# Mutating a nanobody against a DUF4878 domain protein

The target is a DUF4878 domain-containing protein from Carbonactinospora thermoautotrophica, or possibly one domain of it.

Target sequence: MFRGGRQAVTLAVCGLAVAACGGAPGEAKGEKGVRDAVTAFARALVDDDPKAACDQLTDNAKRNAMATFHADTCEKAMERLAASLHDSTRKQAEDVPIAQVKIDGGNASVVFATKFIGEQDFDLKRVDGRWLLDDID

The site is mostly helical. It takes in the target's Val46, Asp47 and loop residue Asp48, along with a stretch running from Lys76 to Arg90. The binder is a nanobody of 113 residues.

Starting design: DVQLVESGGGLVQPGGSLRLSCAASESYLSSRAAAWYRQGPGEQRELVAVITSDGYTRYADSVKGRFTISRDNAKNMVYLLMSNLRPEDTAVYYCNRLSRGPWGQGTQVTVSS

This is the structural model for those sequences.
């Protein structure tokens, strides 16, 4: 197995210094921040990282998820959401089918080309300099 | 090192039962959702059952009501109790965490009259 150079292929110049090259998902103000927030949420679910998934939600979305999944913490709710995903949805997370992003001040919506996690769209709000998911029905 | 070892497969008649076991290292499954997958002849590997770290379960429609996933977190074990087996349940069965990682060798289940 040739490991030199190529095994570090995902270690772009900024890979080891992520904090120096970028912030938390959703910090960019425009469409990029909105897409990053949705993509980070989707990735966190399929990677079974409920803390990262919860970090991308508003307090309102956390409460709604906890009620929907009958969980006493957001992390438990996110683990249950991830457990409910079909294989096709888990594959979609590699290239989330975002068709349109609409931004109006501190509010945004993402419309999907095909349903993603059972929804045609997600709503987001800008909170403390980050786009966060605000309603996951 | 090997993170997962599946066992308990075998040859059974239709309508029979088997109990599969998955022994995992503590560092691999601790506080994580676990799952059973299967791969039939000429098929892709498919998700069969999921159990969260706190015991919440989900099943593929094809096995709902016939299969039961369970876990013993103290022993780092995951189980799949399969009842009322059908020929279409014939497959190599694998356990893993839901986020998937390296696969074990699996355990063969063959349902044949």
């Amino acid at each position: 197995m040739f490991r030199g150079g190529r095994q570090a292929v995902t270690l772009a110049v900024c890979g080891l210094a992520v904090a120096a090259c970028g912030g938390a998902p959703g910090e960019a103000k425009g469409e990029k921040g909105v897409r990053d927030a949705v993509t980070a949420f989707a990735r966190a679910l399929v990677d079974d990282d409920p803390k990262a998934a919860c970090d991308q939600l508003t307090d309102n979305a956390k409460r709604n998820a906890m009620a929907t999944f009958h969980a006493d913490t957001c992390e438990k709710a996110m683990e249950r959401l991830a457990a409910s995903l079909h294989d096709s949805t888990r594959k979609q997370a590699e290239d989330v089918p975002i068709a349109q992003v609409k931004i109006d001040g501190g509010n945004a919506s993402v419309v999907f080309a095909t349903k993603f996690i059972g929804e045609q769209d997600f709503d987001l709000k800008r909170v403390d300099g980050r786009w966060l998911l605000d309603d996951i029905d | 090192d090997v993170q997962l070892v599946e066992s308990g497969g075998g040859l059974v008649q239709p309508g029979g039962s088997l109990r599969l076991s998955c022994a995992a290292s503590e560092s691999y499954l601790s506080s994580r959702a676990a799952a059973w997958y299967r791969q039939g002849p000429g098929e892709q590997r498919e998700l069969v059952a999921v159990i969260t770290s706190d015991g919440y379960t989900r099943y593929a429609d094809s096995v709902k009501g016939r299969f039961t996933i369970s876990r013993d977190n103290a022993k780092n074990m995951v189980y799949l109790l399969m009842s009322n087996l059908r020929p279409e349940d014939t497959a190599v069965y694998y356990c893993n965490r839901l986020s998937r990682g390296p696969w074990g060798q699996g355990t063969q289940v063959t349902v044949s009259s």

Residues are numbered sequentially along each chain, not by an antibody scheme. Every mutation is in the binder, and each variant is made from, and compared with, the running best. Nothing here was measured: all structures and outcomes are computed.

1. Does predicted binding rise after Ser31Asp/Arg32His/Tyr56Asp? No, it stays about flat, and the starting design remains the running best. In CDR1, position 31 has no steady contact either way, while His32 packs and hydrogen bonds with target Asp48, which Arg32 only grazed. The binder's Arg97 and Leu98 also engage Asp48, though its Ala33 loses a backbone hydrogen bond there. In CDR2, Asp56 gives up most of the tyrosine's contact with target Arg80. Gains and losses may cancel.

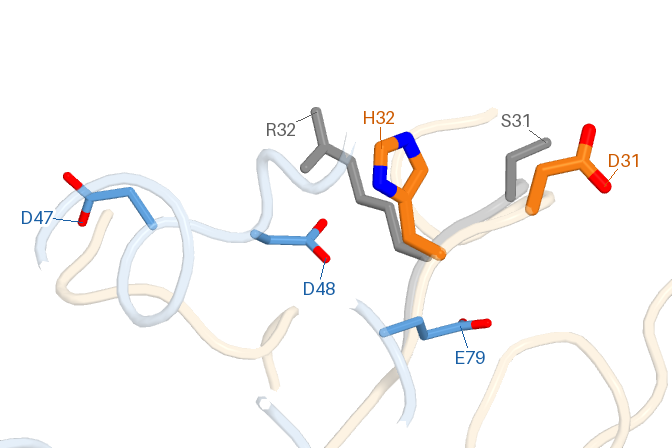
Arg32His and Ser31Asp near target Asp47, Asp48 and Glu79, with old side chains in gray, new ones in orange and target residues in blue. Dashes in these pictures mark polar contacts in a single prediction; the text counts only contacts that most of the models share.

2. Is Tyr56Trp favourable or unfavourable for binding? Favourable, the prediction says, and this variant becomes the running best. Tyr56 lay against target Arg80; the tryptophan keeps that contact and also reaches Ala83. Its broader ring probably covers both the arginine's long side chain and the alanine's methyl group, burying more nonpolar surface.

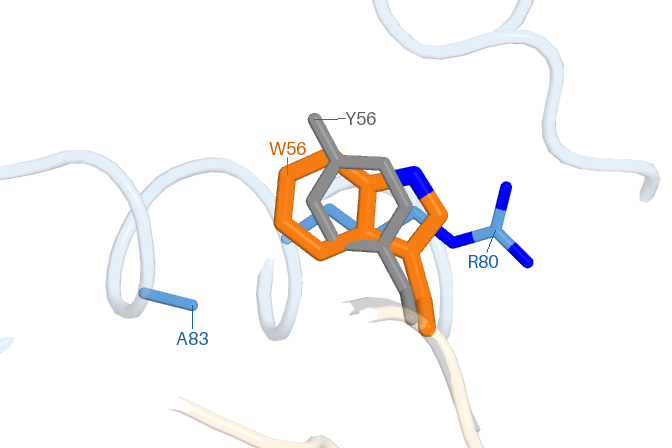
Tyr56Trp with target Arg80 and Ala83.

3. Is Ala33Gly/Trp56Tyr/Ser99Asn bad news for predicted binding? Yes, very bad: no reliable complex emerges, and the variant is dropped. Ala33 had packed on target Glu79 and hydrogen bonded through its backbone to Asp48 and Glu79. Trp56 had covered target Arg80 and Ala83, and Ser99, in CDR3, had rested on Asp47 and Asp48. Glycine may loosen a backbone that needs to stay in place, but the mutations cannot be judged separately.

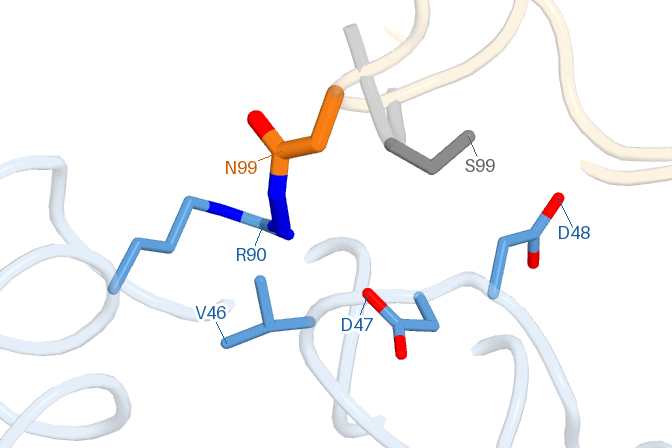
Ser99Asn with target Val46, Asp47, Asp48 and Arg90.

4. Does predicted binding rise after Leu98Ile? Yes, it rises, and Ile98 joins the running best. Like the leucine, this CDR3 residue sits against target Ala82 and Ala83 and makes a backbone hydrogen bond to Arg90. Its packing shifts from target Arg90 to Asp48. Both side chains are equally large and nonpolar, so the gain presumably comes from shape, with isoleucine branching closer to the backbone.

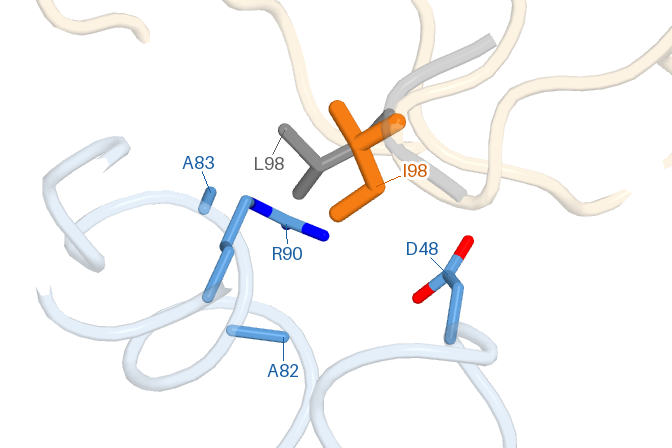
Leu98Ile among target Asp48, Ala82, Ala83 and Arg90.

5. Is Ala33Ser favourable or unfavourable for binding? Neither; it looks neutral in the prediction, so the running best keeps alanine. The backbone hydrogen bonds to target Asp48 and Glu79 survive, and a side-chain hydrogen bond to Glu79 replaces the packing against it. That may be an even trade, since a hydroxyl must give up water to bond across an interface.

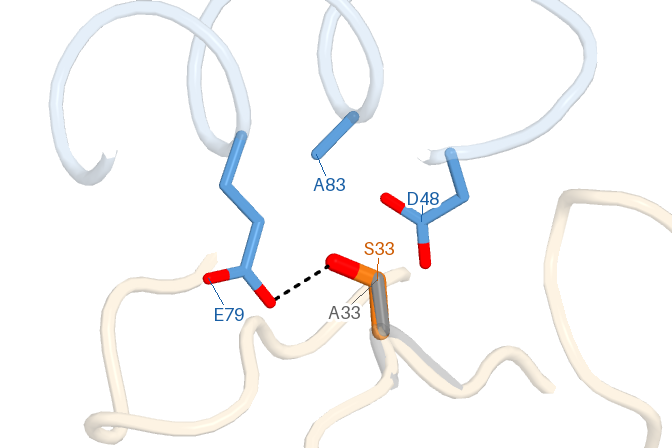
Ala33Ser with target Asp48, Glu79 and Ala83, the old binder laid onto the new pose.

6. Is Ile98Asp bad news for predicted binding? Yes, the loss is large, and Ile98 stays. The isoleucine's contacts with target Asp48, Ala82, Ala83 and Arg90 disappear, leaving a negative charge close to the negative Asp48. The binder's Ala33 also loses its hold on Asp48 and Glu79. New contacts from binder Arg32, Ser99 and Arg100 do not compensate. Repulsion and lost nonpolar packing probably both contribute.

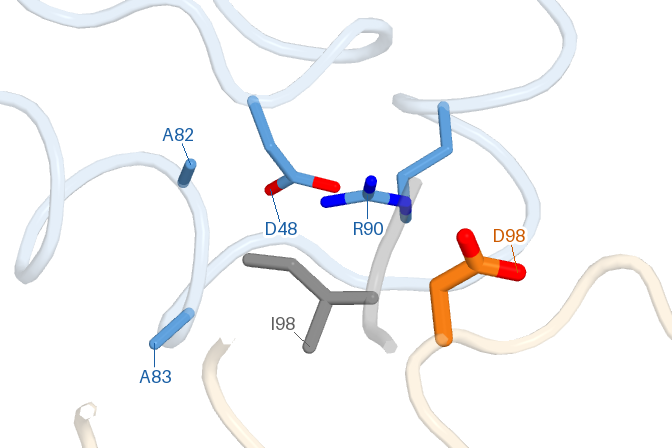
Ile98Asp among target Asp48, Ala82, Ala83 and Arg90.

7. Does predicted binding rise after Arg32Lys/Trp56Tyr/Arg58Asn? No, it falls, and none of these is carried forward. Lys32 only brushes target Asp48 and Glu79, as the arginine did. In CDR2, Asn58 preserves the arginine's packing on target Ser84 and its hydrogen bond to the backbone of Ala83. Binder Leu47, in the framework, gains a backbone hydrogen bond to target Asp87. The visible loss is that Tyr56 no longer reaches Ala83, a likely contributor given variant 2.

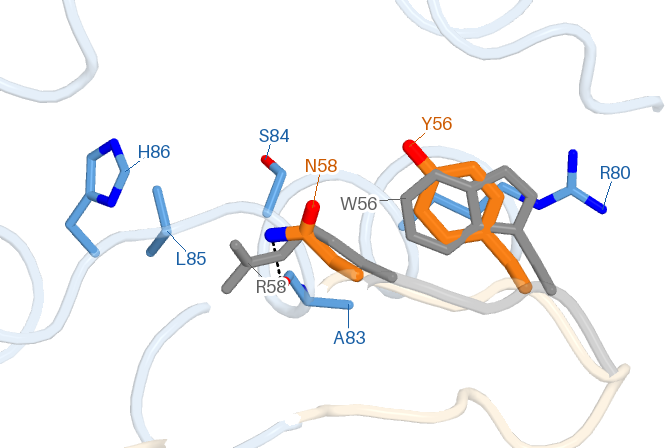
Arg58Asn and Trp56Tyr along target Arg80, Ala83, Ser84, Leu85 and His86.

8. Is Ser53Val/Arg58Gly/Arg100Tyr favourable or unfavourable for binding? Strongly unfavourable by prediction: the binder finds no dependable placement, so the running best stands. Ser53, in CDR2, had hydrogen bonded to target Glu79 through both backbone and hydroxyl. Arg58 had contacted target Ala83 and Ser84, and Arg100, in CDR3, had formed a salt bridge with target Asp87. The variant removes a hydroxyl and both positive charges at once, and which loss matters most is unknown.

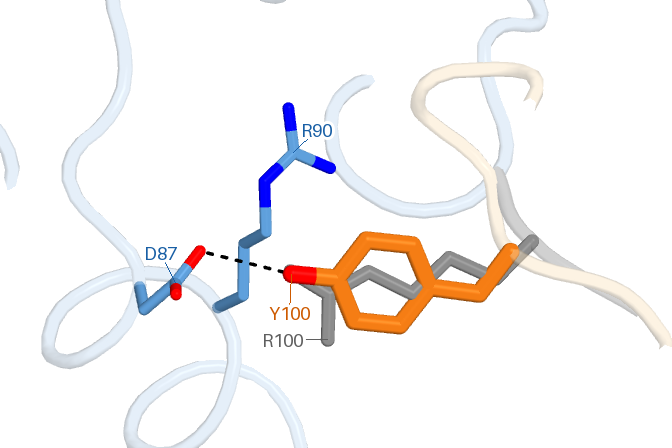
Arg100Tyr with target Asp87 and Arg90.

9. Is Asp54Trp bad news for predicted binding? Yes, it is, and the aspartate is retained. Asp54, in CDR2, forms a salt bridge with target Arg80, although it also lies near the like-charged Glu79. With tryptophan the binder adopts a different pose, in which Trp54 meets target Lys102, Asp104, Asn107, Ala108 and Ser109. The salt bridge may help hold the original pose, or the large ring may simply fit it poorly.

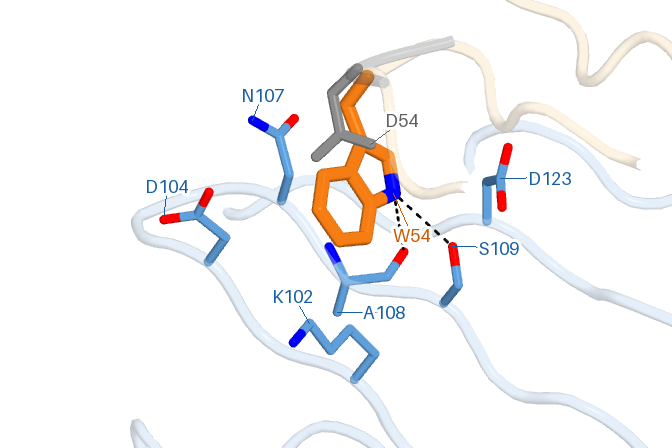
Asp54Trp with target Lys102, Asp104, Asn107, Ala108, Ser109 and Asp123, the old binder laid onto the new pose.

10. Does predicted binding rise after Leu29Phe/Arg32Lys/Ala33Ser? Yes, it rises, and all these CDR1 mutations enter the running best. Position 29 has no lasting target contact before or after. Lys32 now hydrogen bonds to the backbone of target Asp48, and Ser33 again swaps packing on Glu79 for a hydrogen bond. Serine alone looked neutral, and lysine made no such bond in variant 7. Phe29 might influence the loop's shape, but the gain can only be assigned to the combination.

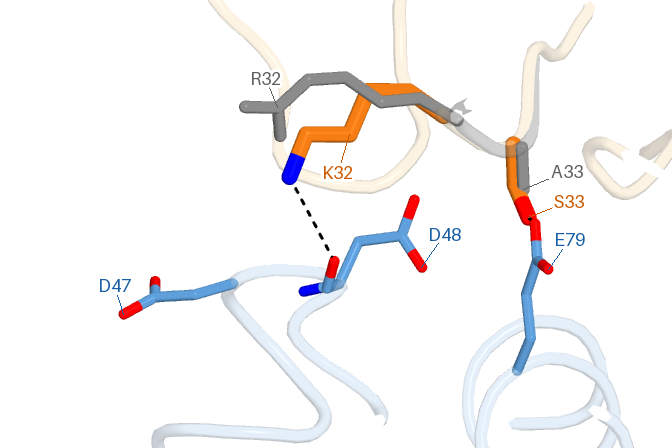
Ala33Ser and Arg32Lys near target Asp47, Asp48 and Glu79.

11. Is Thr52Phe favourable or unfavourable for binding? It is predicted to be highly unfavourable and is discarded. Thr52, in CDR2, nestles against target Glu79 and Arg80, whereas the phenylalanine variant yields no trustworthy pose. A plausible reading is that the ring is too large for this space and keeps the loop from settling onto the helix.

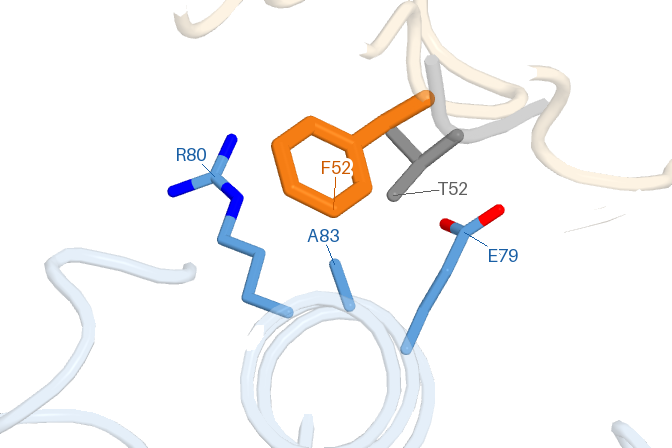
Thr52Phe with target Glu79, Arg80 and Ala83.

12. Is Ser31Asp/Ser33Val/Ser99Thr bad news for predicted binding? No, it is good news, and this becomes the running best. Asp31 makes only glancing contact with target Glu79. Val33 gives up the hydrogen bonds to Glu79, keeps the backbone bond to Asp48, and packs on target Asp48, Glu79 and Ala83. Thr99 touches both target Asp47 and Asp48, where the serine was reaching only Asp47. Binder Lys32 and Ile98 lose their hydrogen bonds to target Asp48 and Arg90, respectively. Fuller packing seems to outweigh the lost bonds, though no single mutation can claim the credit.

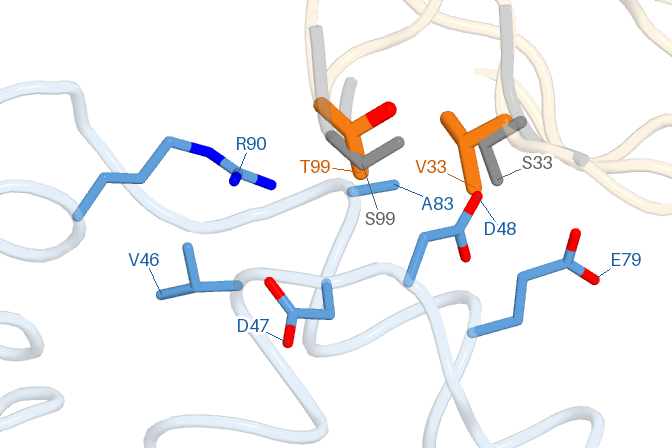
Ser33Val and Ser99Thr among target Val46, Asp47, Asp48, Glu79, Ala83 and Arg90.

13. Does predicted binding rise after Thr52Ser? No, it falls sharply, so Thr52 stays. Serine keeps the hydroxyl but lacks threonine's methyl group. It still touches target Glu79 but no longer Arg80, and the neighbouring binder Asp54 loses its packing on target Lys76. Together with variant 11, this suggests a closely fitted space that tolerates neither a much larger side chain nor a smaller one.

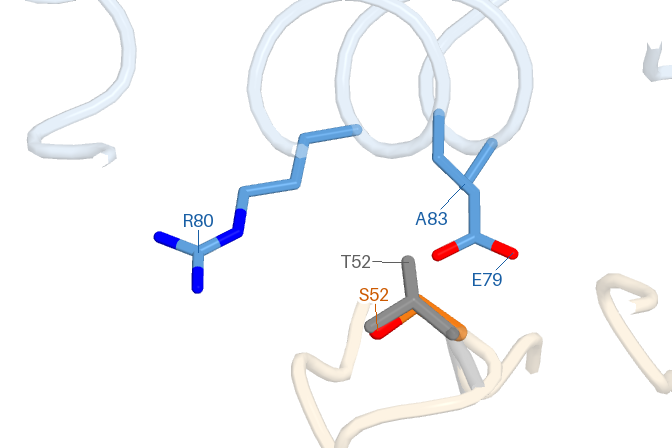
Thr52Ser with target Glu79, Arg80 and Ala83.

14. Is Asp31Tyr/Arg58Leu/Ile98Thr favourable or unfavourable for binding? Unfavourable, by a wide predicted margin, and the running best is unchanged. Tyr31 only skims the target, and Leu58 rests on target Ser84 as the arginine did. Thr98 makes a backbone hydrogen bond to target Arg90 but loses the isoleucine's current packing on Ala82 and Arg90. Binder Trp56 slips off target Ala83, while binder Lys32 regains contact with Asp48. A smaller, more polar residue at 98 is a reasonable suspect, though it is not isolated here.

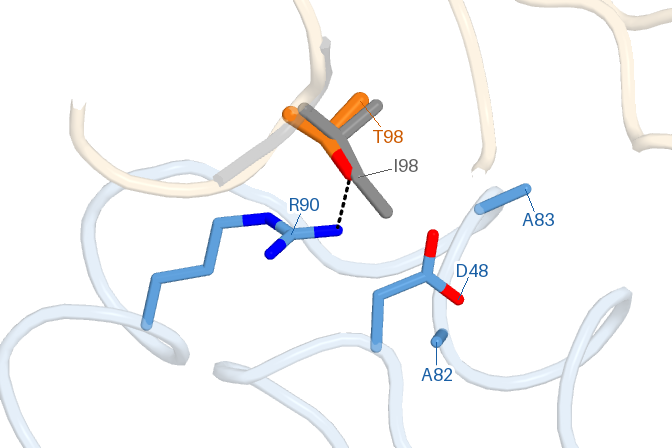
Ile98Thr among target Asp48, Ala82, Ala83 and Arg90.

15. Is Thr52Val/Ile98Val/Thr99Tyr bad news for predicted binding? Yes, it brings a steep drop and is set aside. Val52 is about the size of threonine, yet like Ser52 it loses target Arg80. Val98 trades packing on target Ala82 and Arg90 for a backbone hydrogen bond to Arg90. Tyr99 leaves target Asp48, packs on Val46, Asp47 and Arg90, and hydrogen bonds to the backbone of Ala82. Meanwhile binder Asp54 and Trp56 lose target Lys76 and Ala83, respectively. CDR2 appears less well seated, but any of the mutations could be responsible.

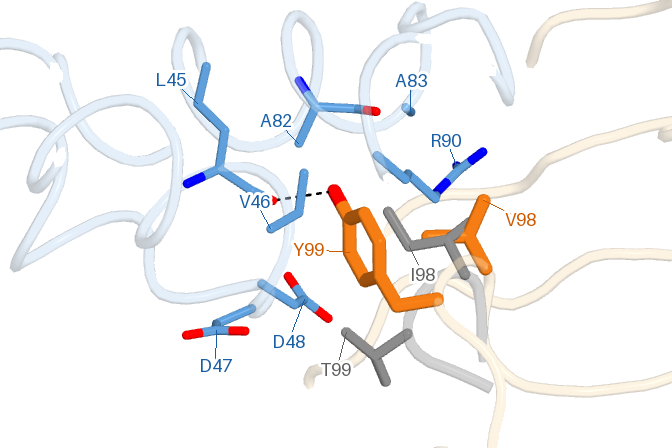
Thr99Tyr and Ile98Val among target Leu45, Val46, Asp47, Asp48, Ala82, Ala83 and Arg90.

16. Does predicted binding rise after Trp56Tyr? No, it falls, and the tryptophan is kept. Tyrosine still lies on target Arg80 but does not extend to Ala83. This reverses variant 2 in a binder that has since changed elsewhere, strengthening the inference that the broader ring helps by covering both residues.

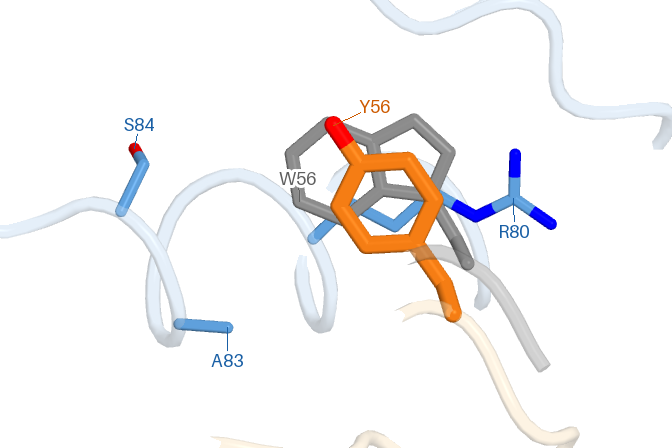
Trp56Tyr with target Arg80, Ala83 and Ser84.

17. Is Ser53Phe/Ile98Val/Thr99Asn favourable or unfavourable for binding? The prediction is markedly unfavourable, and the variant is not adopted. Phe53 keeps the backbone hydrogen bond to target Glu79 but has no hydroxyl for the side-chain bond. Val98 leaves target Ala82, packing on Asp48 and Arg90 and bonding to Arg90 through its backbone. Asn99 keeps the threonine's contacts and adds a hydrogen bond to the backbone of target Asp47, while binder Lys32 again engages Asp48. The losses at Glu79 and Ala82 may matter more than these gains, although the contacts do not fully explain so large a drop.

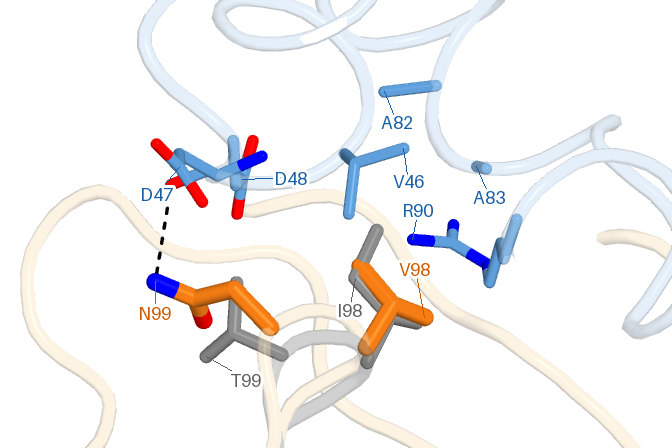
Ile98Val and Thr99Asn among target Val46, Asp47, Asp48, Ala82, Ala83 and Arg90.

The best design overall is variant 12, which differs from the start by Leu29Phe/Ser31Asp/Arg32Lys/Ala33Val/Tyr56Trp/Leu98Ile/Ser99Thr. It is predicted to bind far better than the starting design, with a confidently modelled interface.

Final design: DVQLVESGGGLVQPGGSLRLSCAASESYFSDKVAAWYRQGPGEQRELVAVITSDGWTRYADSVKGRFTISRDNAKNMVYLLMSNLRPEDTAVYYCNRITRGPWGQGTQVTVSS

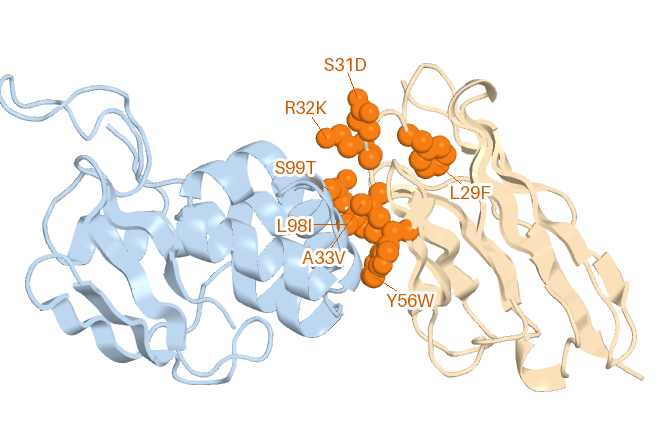
The whole final complex, with the target in pale blue, the binder in pale orange and the side chains that differ from the start as orange spheres.

For this target, the predictions favour close packing along the helix from Glu79 to Ala83, flanked by polar contacts. The clearest preferences in the binder, each supported by single mutations, are threonine at 52 against target Glu79 and Arg80, tryptophan at 56 across Arg80 and Ala83, and nonpolar isoleucine at 98 against Ala82 and Arg90. Aspartate at 54, paired with target Arg80, is preferred to tryptophan.

Other choices are supported only in combination. They include compact, branched side chains at binder 33 and 99 around target Asp47 and Asp48, a hydroxyl at 53 for Glu79, arginine at 58 on Ser84, and a positive charge at 100 for Asp87. Binder Val50 also packs on target Ala83 but is untested.

The predictions argue against a bulky or smaller residue at 52, a smaller ring at 56 and a negative charge at 98. Variants that shorten the side chain at 98 or remove the hydroxyl at 53 also fare poorly, though always alongside other mutations. On this charged surface, an added hydrogen bond is not expected to help reliably when it comes at the cost of packing.